Sequence changes in a nanobody modelled against a Bacteroidota thioredoxin

A loop tryptophan is the most distinctive residue of this site on thioredoxin from an unclassified Bacteroidota bacterium. The site also includes a helical stretch bearing glutamine, valine and phenylalanine, a loop arginine, and a strand carrying methionine and tyrosine.

Target sequence: MFIDQIFDYKANPQKWVYKGDKPAIIDFYATWCGPCKRVAPIMEELAAEYDGQINIYKVDTDKEKELAGQVFGIRSIPSILFIPVDGQPTMYTGAYPKERYVELIKENLLKK

Starting nanobody (VHH): QVQLQESGGGLVQAGGSLRLSCAASGNLSNLIQMGWYRQAPGKERELVAGINRFGIEAYADSVKGRFTISRDNAKNTVYLQMNSLKPEDTAVYYCAVLARSARRPGESYEYWGQGTQVTVSS

Modelled complex:
Amino acid sequence: MFIDQIFDYKANPQKWVYKGDKPAIIDFYATWCGPCKRVAPIMEELAAEYDGQINIYKVDTDKEKELAGQVFGIRSIPSILFIPVDGQPTMYTGAYPKERYVELIKENLLKK
Amino acid sequence: QVQLQESGGGLVQAGGSLRLSCAASGNLSNLIQMGWYRQAPGKERELVAGINRFGIEAYADSVKGRFTISRDNAKNTVYLQMNSLKPEDTAVYYCAVLARSARRPGESYEYWGQGTQVTVSS
Repeated sequence: MFIDQIFDYKANPQKWVYKGDKPAIIDFYATWCGPCKRVAPIMEELAAEYDGQINIYKVDTDKEKELAGQVFGIRSIPSILFIPVDGQPTMYTGAYPKERYVELIKENLLKK
Repeated sequence: QVQLQESGGGLVQAGGSLRLSCAASGNLSNLIQMGWYRQAPGKERELVAGINRFGIEAYADSVKGRFTISRDNAKNTVYLQMNSLKPEDTAVYYCAVLARSARRPGESYEYWGQGTQVTVSS
């Protein structure tokens, strides 16, 4: 799923090559994580508000240990990856208010 | 084995800037991420910024827009440019390397530098 739609890290072990045609956000979380539970409804709201413009994905770090830990090196959750169509993604750790995520979307994903 | 040497810490007034450096040596063939953590007295060590093998940067909320991580792959050195410093940035800053375990597939090791003190006066 991730390899086919977002990034084939097996074919590209040293460089980012985005496969999607729209900007994306990935919410790296765990079900036991209190701050992650605060972010989840915010991501649902953003998914509705940006439907058709930005794809928002969730990755359970306990179910996807290789992807989270070995590929991306996630050591703090939530970690939110902002993926532009062109250029390098940026990751932000910690739970933010919704308006802060809107600022990051505008800064990282919607400015060409 | 990975060895880390930090430099660039010191005393600076609020609003000032510092640039931290961390030179890594040894076997980096299994690198996942390099980055900076900090620990203030009485607080837990926290991630400040990281950069992984794909060049993806990670930042804590408290430093975004003020700190920038970068890496010189030829020198195996990461830098942390710290601008608009505040007294709450006062901490010991540690360079860290996360690498895949060669002996235990699926596991990773953390390597840490000795730390460098950053003190921001008001």

All structures and binding outcomes are computed rather than measured. Numbering is sequential along each chain and follows no antibody scheme. Each variant is made from, and compared with, the best design so far, called the incumbent.

In the starting model, CDR2 places F54 against the target's N-terminal loop and I56 against target W16, F72 and P89, while its E57 and Y59 pair through their backbones with the target strand at M91 and T93. CDR3 meets target Q70, G73 and R75.

1. For F54I+Y59T+G106K, predicted binding to the target is lower. Binder I54 keeps target F7, Q14 and K15 but gives up Y9, P13, V71 and a hydrogen bond to Q88. Binder T59 loses the tyrosine's packing against target T90 and Y92 and its backbone bond to T93, and binder K106 only grazes target Q70. New hydrogen bonds elsewhere apparently do not offset these losses, and the starting design remains the incumbent.

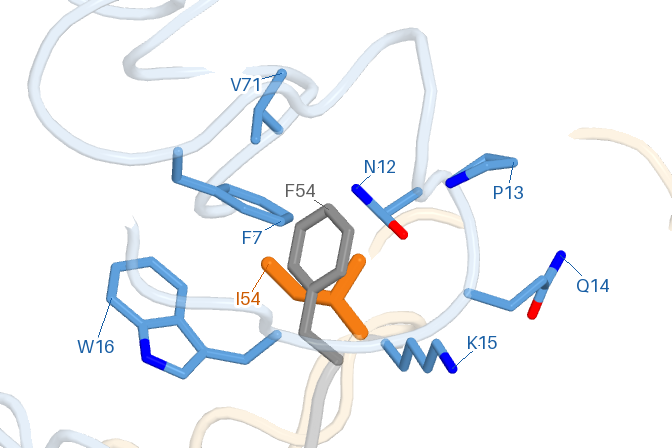
F54I beside target F7, P13, Q14, K15 and V71, with the old side chain gray, the new one orange and target residues blue. Dashes in these pictures mark polar contacts in a single prediction; only those that persist from model to model count as bonds in the text.

2. With L98G+R100G, the design is predicted to be a far poorer binder than the incumbent. Both changes strip side chains from CDR3. Binder L98 covers target G73 and R75, whereas G98 hardly reaches R75, and position 100 lets go of target Q70, as does binder G106. Lost packing and a more flexible loop are both plausible causes.

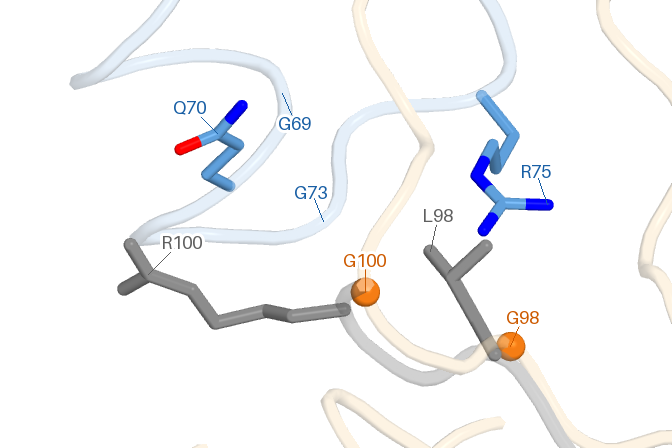
L98G+R100G with target G69, Q70, G73 and R75.

3. For the A58E+E110Q variant, the computed strength of binding shrinks. In CDR2, E58 still lies against target M91, but brings a carboxylate to a nonpolar neighbour. In CDR3, the salt bridge from E110 to target R75 becomes a hydrogen bond from neutral Q110. Binder Y59 also comes off target T90 and Y92. Either change could account for the decline.

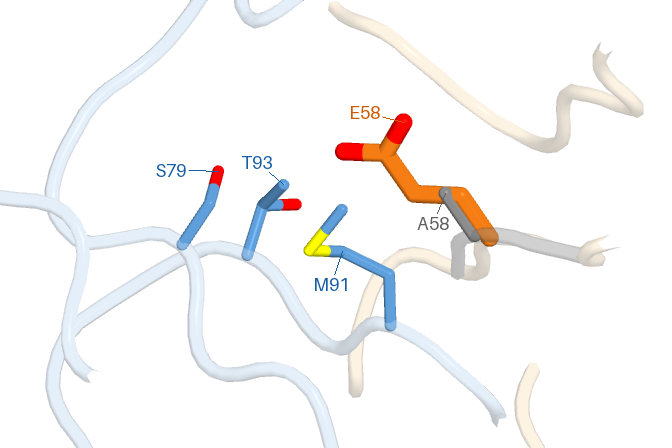
A58E with target S79, M91 and T93.

4. Carrying R53W+I56M, the binder is expected to attach less firmly. In CDR2, W53 trades hydrogen bonds to the target backbone at P13 and Q70 for one at V71 and for packing against F7, Y9 and P13. Binder F54 loses target Y9, P13 and Q14 while gaining W16, suggesting that the adjacent rings compete for one surface. Binder M56 reaches target L81 and M91 but leaves W16.

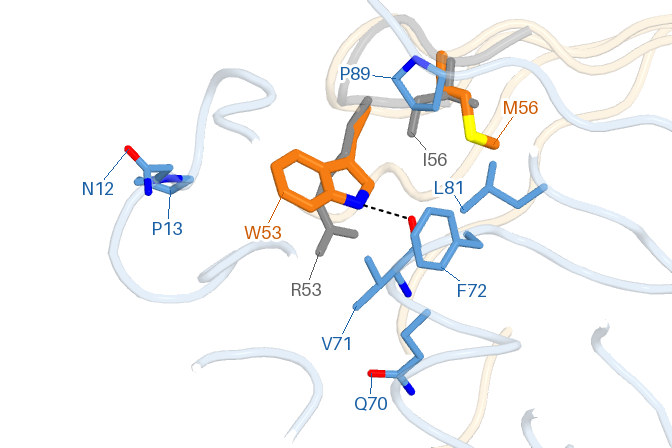
R53W+I56M with target P13, V71, F72, L81 and P89.

5. Once G55E+G106R is made, the binder is predicted to grip about as tightly as the incumbent does. Position 55 in CDR2 keeps its hydrogen bond to target Q88, and position 106 in CDR3 keeps its bond to target Q70. Both use the binder's backbone, which may explain why the added side chains matter little. The changes are not carried forward.

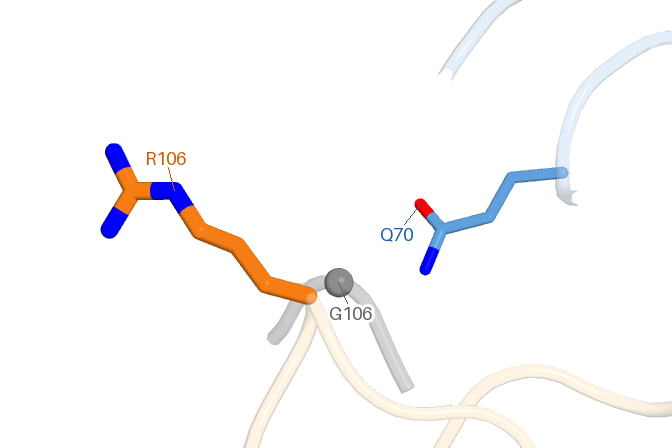
G106R beside target Q70.

6. For Y59S+L98I, modelled binding is lower. Binder S59 preserves the backbone pairing with target M91 and T93 but has no ring to lay against T90 and Y92. Binder I98 retains target R75 and loses G73. Since the strand pairing survives, the loss of side-chain packing at one or both positions is the likelier cause.

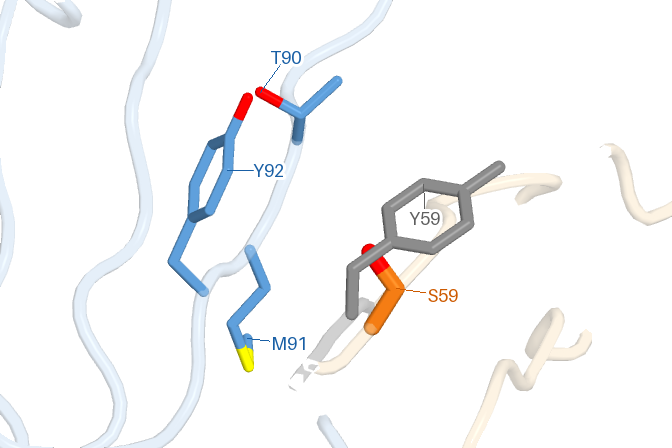
Y59S with target T90, M91 and Y92.

7. With I32F+A58F, the prediction is for a far poorer binder than the incumbent. The original I32 in CDR1 rests on target Q70, and A58 in CDR2 on target M91. The variant cannot be placed reliably on the target, so its contacts are unknown. One or both positions may lack room for a phenyl ring.

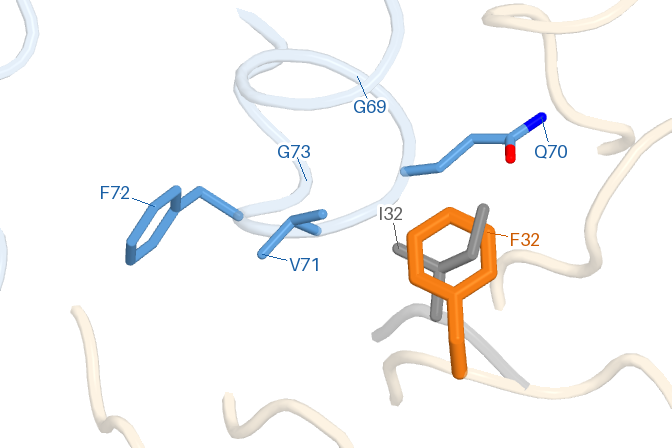
I32F with target Q70, V71, F72 and G73.

8. For the N52F+A58L variant, predicted binding strength shrinks sharply. In the incumbent's CDR2, N52 just brushes target V71 and F72, and A58 meets target M91. Enlarging both yields no trustworthy arrangement of the complex. Crowding is a reasonable inference, but there are no dependable contacts to confirm it.

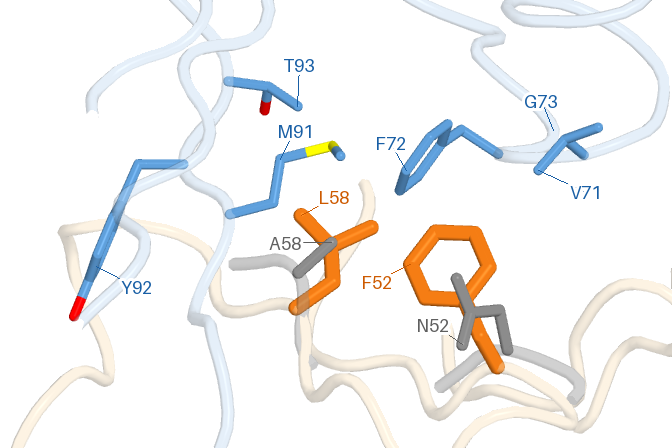
N52F+A58L with target V71, F72, M91 and T93.

9. Carrying F54Y+R100L+S108L, the binder is expected to attach less firmly. Binder Y54 leaves the target's N-terminal loop for target D62 and K65, indicating a different binding arrangement. In CDR3, L100 loses target Q70, and L108 cannot make the serine's hydrogen bond to target R75. The added hydroxyl may suit the original patch poorly, or the loss of polar CDR3 side chains may free the binder to move.

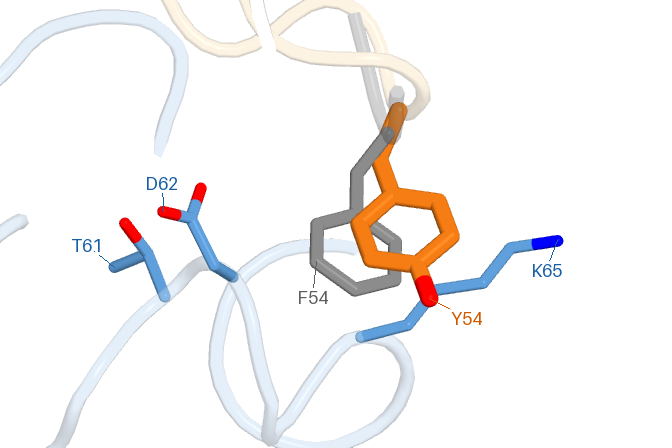
F54Y with target T61, D62 and K65, the old binder superimposed on the new pose.

10. Once F54I+Y59W+A102R is made, the binder is predicted to grip more tightly, and this variant becomes the incumbent. Binder W59 keeps the backbone bonds to target M91 and T93 and lies against Y92, though no longer T90. Binder I54 covers less of the target loop than phenylalanine, and position 102 has no stable contact before or after. Binder N52 gains a hydrogen bond to target V71, and binder D61 meets target R100. Because F54I also occurs in variant 1, a large ring rather than threonine at 59 plausibly makes the difference, although no variant isolates it.

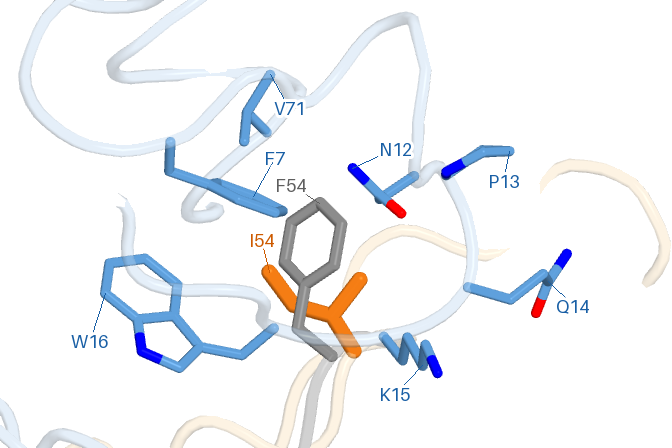
F54I with target F7, Q14, K15 and W16.

11. For N52I+A58V, predicted binding is higher, and both changes enter the incumbent. Binder I52 exchanges the hydrogen bond to the backbone of target V71 for nonpolar contact with F72. Binder V58 stays on target M91, and binder I56 now reaches target L81. Closer hydrophobic packing seems to outweigh the loss of backbone bonds to target Q88 and Q70. Set against variant 8, this suggests that compact branched side chains fit where a bulkier pair does not.

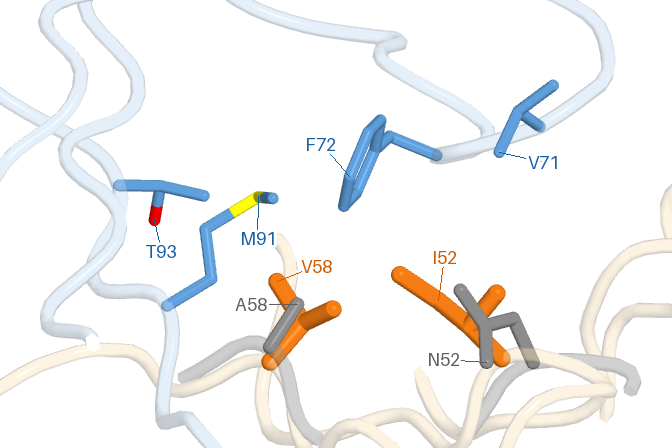
N52I+A58V with target V71, F72, M91 and T93.

12. With I32L+W59Y+R100L, the design is modelled as a far poorer binder than the incumbent. The local contacts do not explain so large a drop: binder L32 adds target G73, binder Y59 regains target T90, and binder L100 stays on target Q70. Elsewhere, binder L47 loses target T93, binder E107 loses its backbone bond to target Q70, and binder K64 approaches the like charge of target R100. These shifts may contribute.

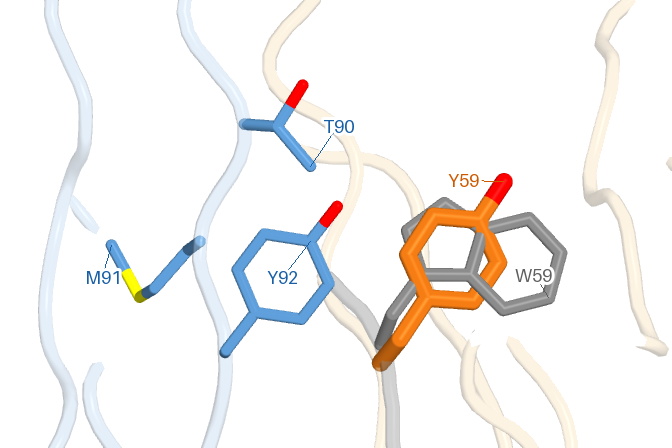
W59Y with target T90, M91 and Y92.

13. For the I52L+I54L+W59M variant, computed binding strength shrinks greatly. The CDR2 leucines keep the partners of the isoleucines they replace, and L54 adds a backbone bond to target Q88. Binder M59 still touches target Y92 but loses the backbone bond to T93, while binder L47 and I56 part from target T93 and L81, respectively. A flexible methionine may seat this strand less well than an indole, though altered branching at 52 and 54 could also matter.

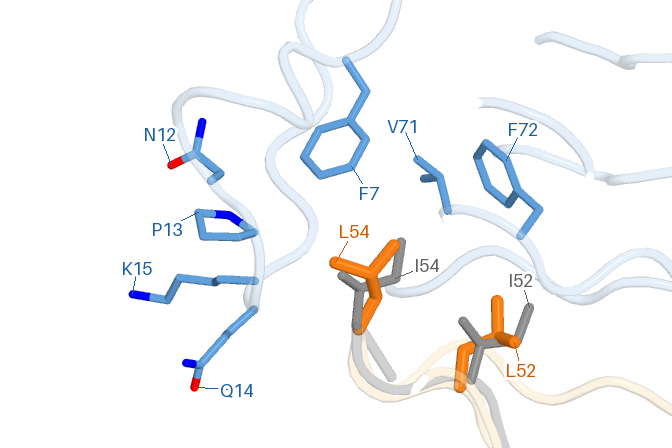
I52L+I54L with target F7, Q14, K15 and F72.

14. Carrying G55V+I56T, the binder is predicted to attach far less firmly. Binder V55 makes fuller contact with target Q88 than glycine does. However, binder I56 sits among target W16, F72, L81 and P89, and T56 keeps only P89. A smaller, polar side chain probably leaves this hydrophobic pocket underfilled.

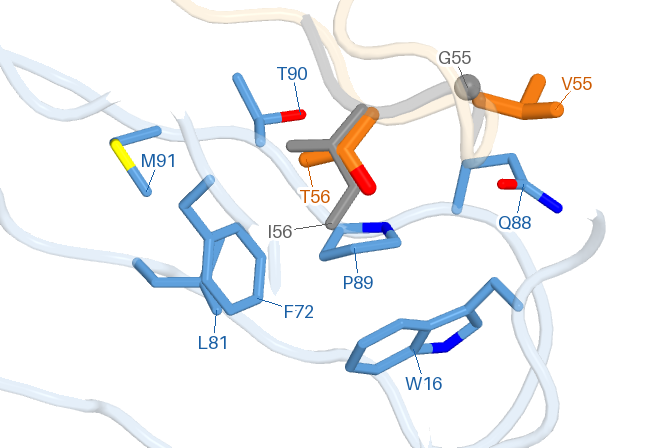
G55V+I56T with target W16, F72, L81, Q88 and P89.

15. Once I54V+I56Y+E57N is made, the binder is expected to grip far more loosely than the incumbent does. These CDR2 positions ordinarily meet the target's N-terminal loop, the pocket beside target W16 and the backbone of target M91, respectively. No reliable model of the new complex emerges. Tyrosine may be too large for the pocket, but this remains conjecture.

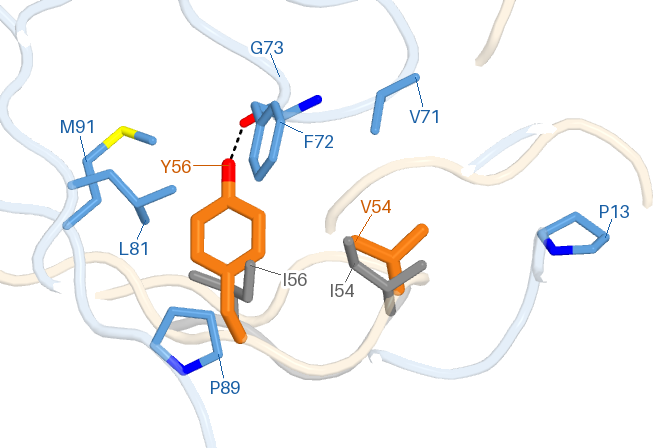
I54V+I56Y with target P13, F72, L81, P89 and M91.

16. For G55P+I56L, predicted binding is much lower. Binder L56 retains target F72 and P89 but loses W16 and L81, and binder P55 only skims target Q14 and Q88. Leucine matches isoleucine in size, so the pocket appears sensitive to shape. Proline may also distort the CDR2 turn, and the two effects cannot be separated.

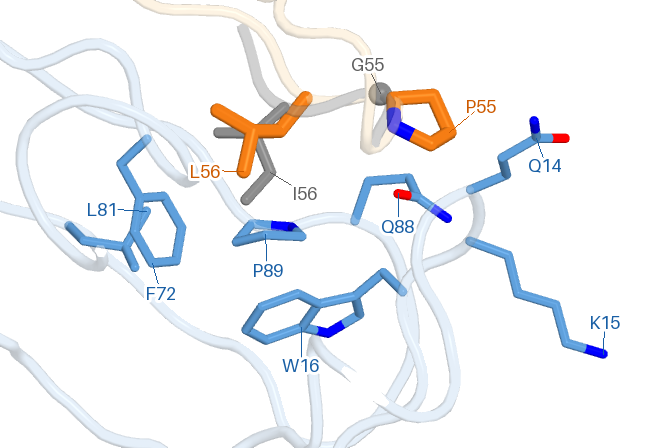
G55P+I56L with target W16, F72, L81, Q88 and P89.

17. With Q33R+I54F, the binder is predicted to be on par with the incumbent, which is retained. Binder F54 adds target Y9, P13, W16 and V71 and a backbone bond to Q88. In CDR1, R33 replaces a marginal contact with a hydrogen bond to the backbone of target G73, but lies against the positive charge of target R75. Binder I56 also loses target L81. Gains and costs may cancel, so a broader contact need not improve a design.

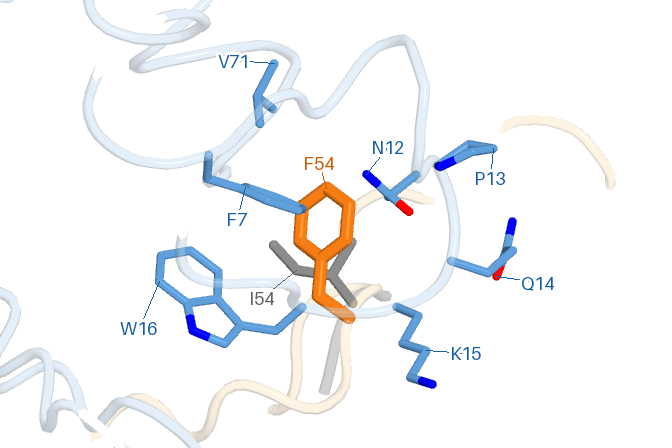
I54F with target F7, P13, Q14, K15, W16 and V71.

18. For the N30G+R53I variant, predicted binding strength grows, and both changes are kept. Position 30 in CDR1 makes no lasting contact in either form. In the incumbent, binder R53 hydrogen-bonds to the backbone of target P13, whereas I53 only brushes P13 and Q14. The gains lie elsewhere: binder I54 pairs backbone to backbone with target W16, and binder R100 and G106 add hydrogen bonds to target Q70. The changes may therefore act indirectly, by letting the loops settle.

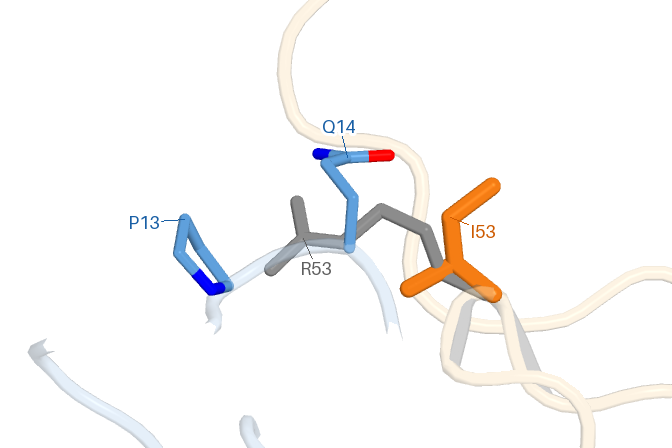
R53I beside target P13 and Q14.

Variant 18 is the best design overall. It carries N30G+N52I+R53I+F54I+A58V+Y59W+A102R and is predicted to bind far better than the starting design, with a confidently modelled interface.

Final sequence: QVQLQESGGGLVQAGGSLRLSCAASGNLSGLIQMGWYRQAPGKERELVAGIIIIGIEVWADSVKGRFTISRDNAKNTVYLQMNSLKPEDTAVYYCAVLARSRRRPGESYEYWGQGTQVTVSS

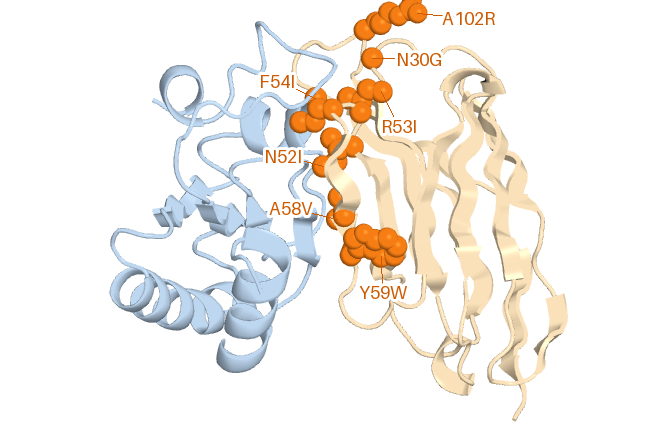
The final complex, with the target pale blue, the binder pale orange and the side chains that differ from the start as orange spheres.

The predictions favor a hydrophobic CDR2 that pairs with the target strand at M91 and T93 through the backbone of binder positions 57 and 59. Since every variant combines changes, preferences at single positions are inferences. The most consistent is isoleucine at binder position 56, in the pocket of target W16, F72, L81 and P89: variants with methionine, threonine, tyrosine or leucine there all fare worse. Nearby, the models favor isoleucine at 52 against target F72, valine at 58 against target M91 and tryptophan at 59 against target Y92. Position 54 accepts isoleucine or phenylalanine against target F7, Q14 and K15.

Around this core, the favored designs keep binder R100 on target Q70, binder L98 and the acidic E110 on target R75, and framework D61 beside target Y96 and R100. The predictions argue against phenylalanine at binder positions 32 and 52, bulky or charged residues at 58, small polar residues at 56 and 59, and removal of the CDR3 side chains that hold target Q70 and R75.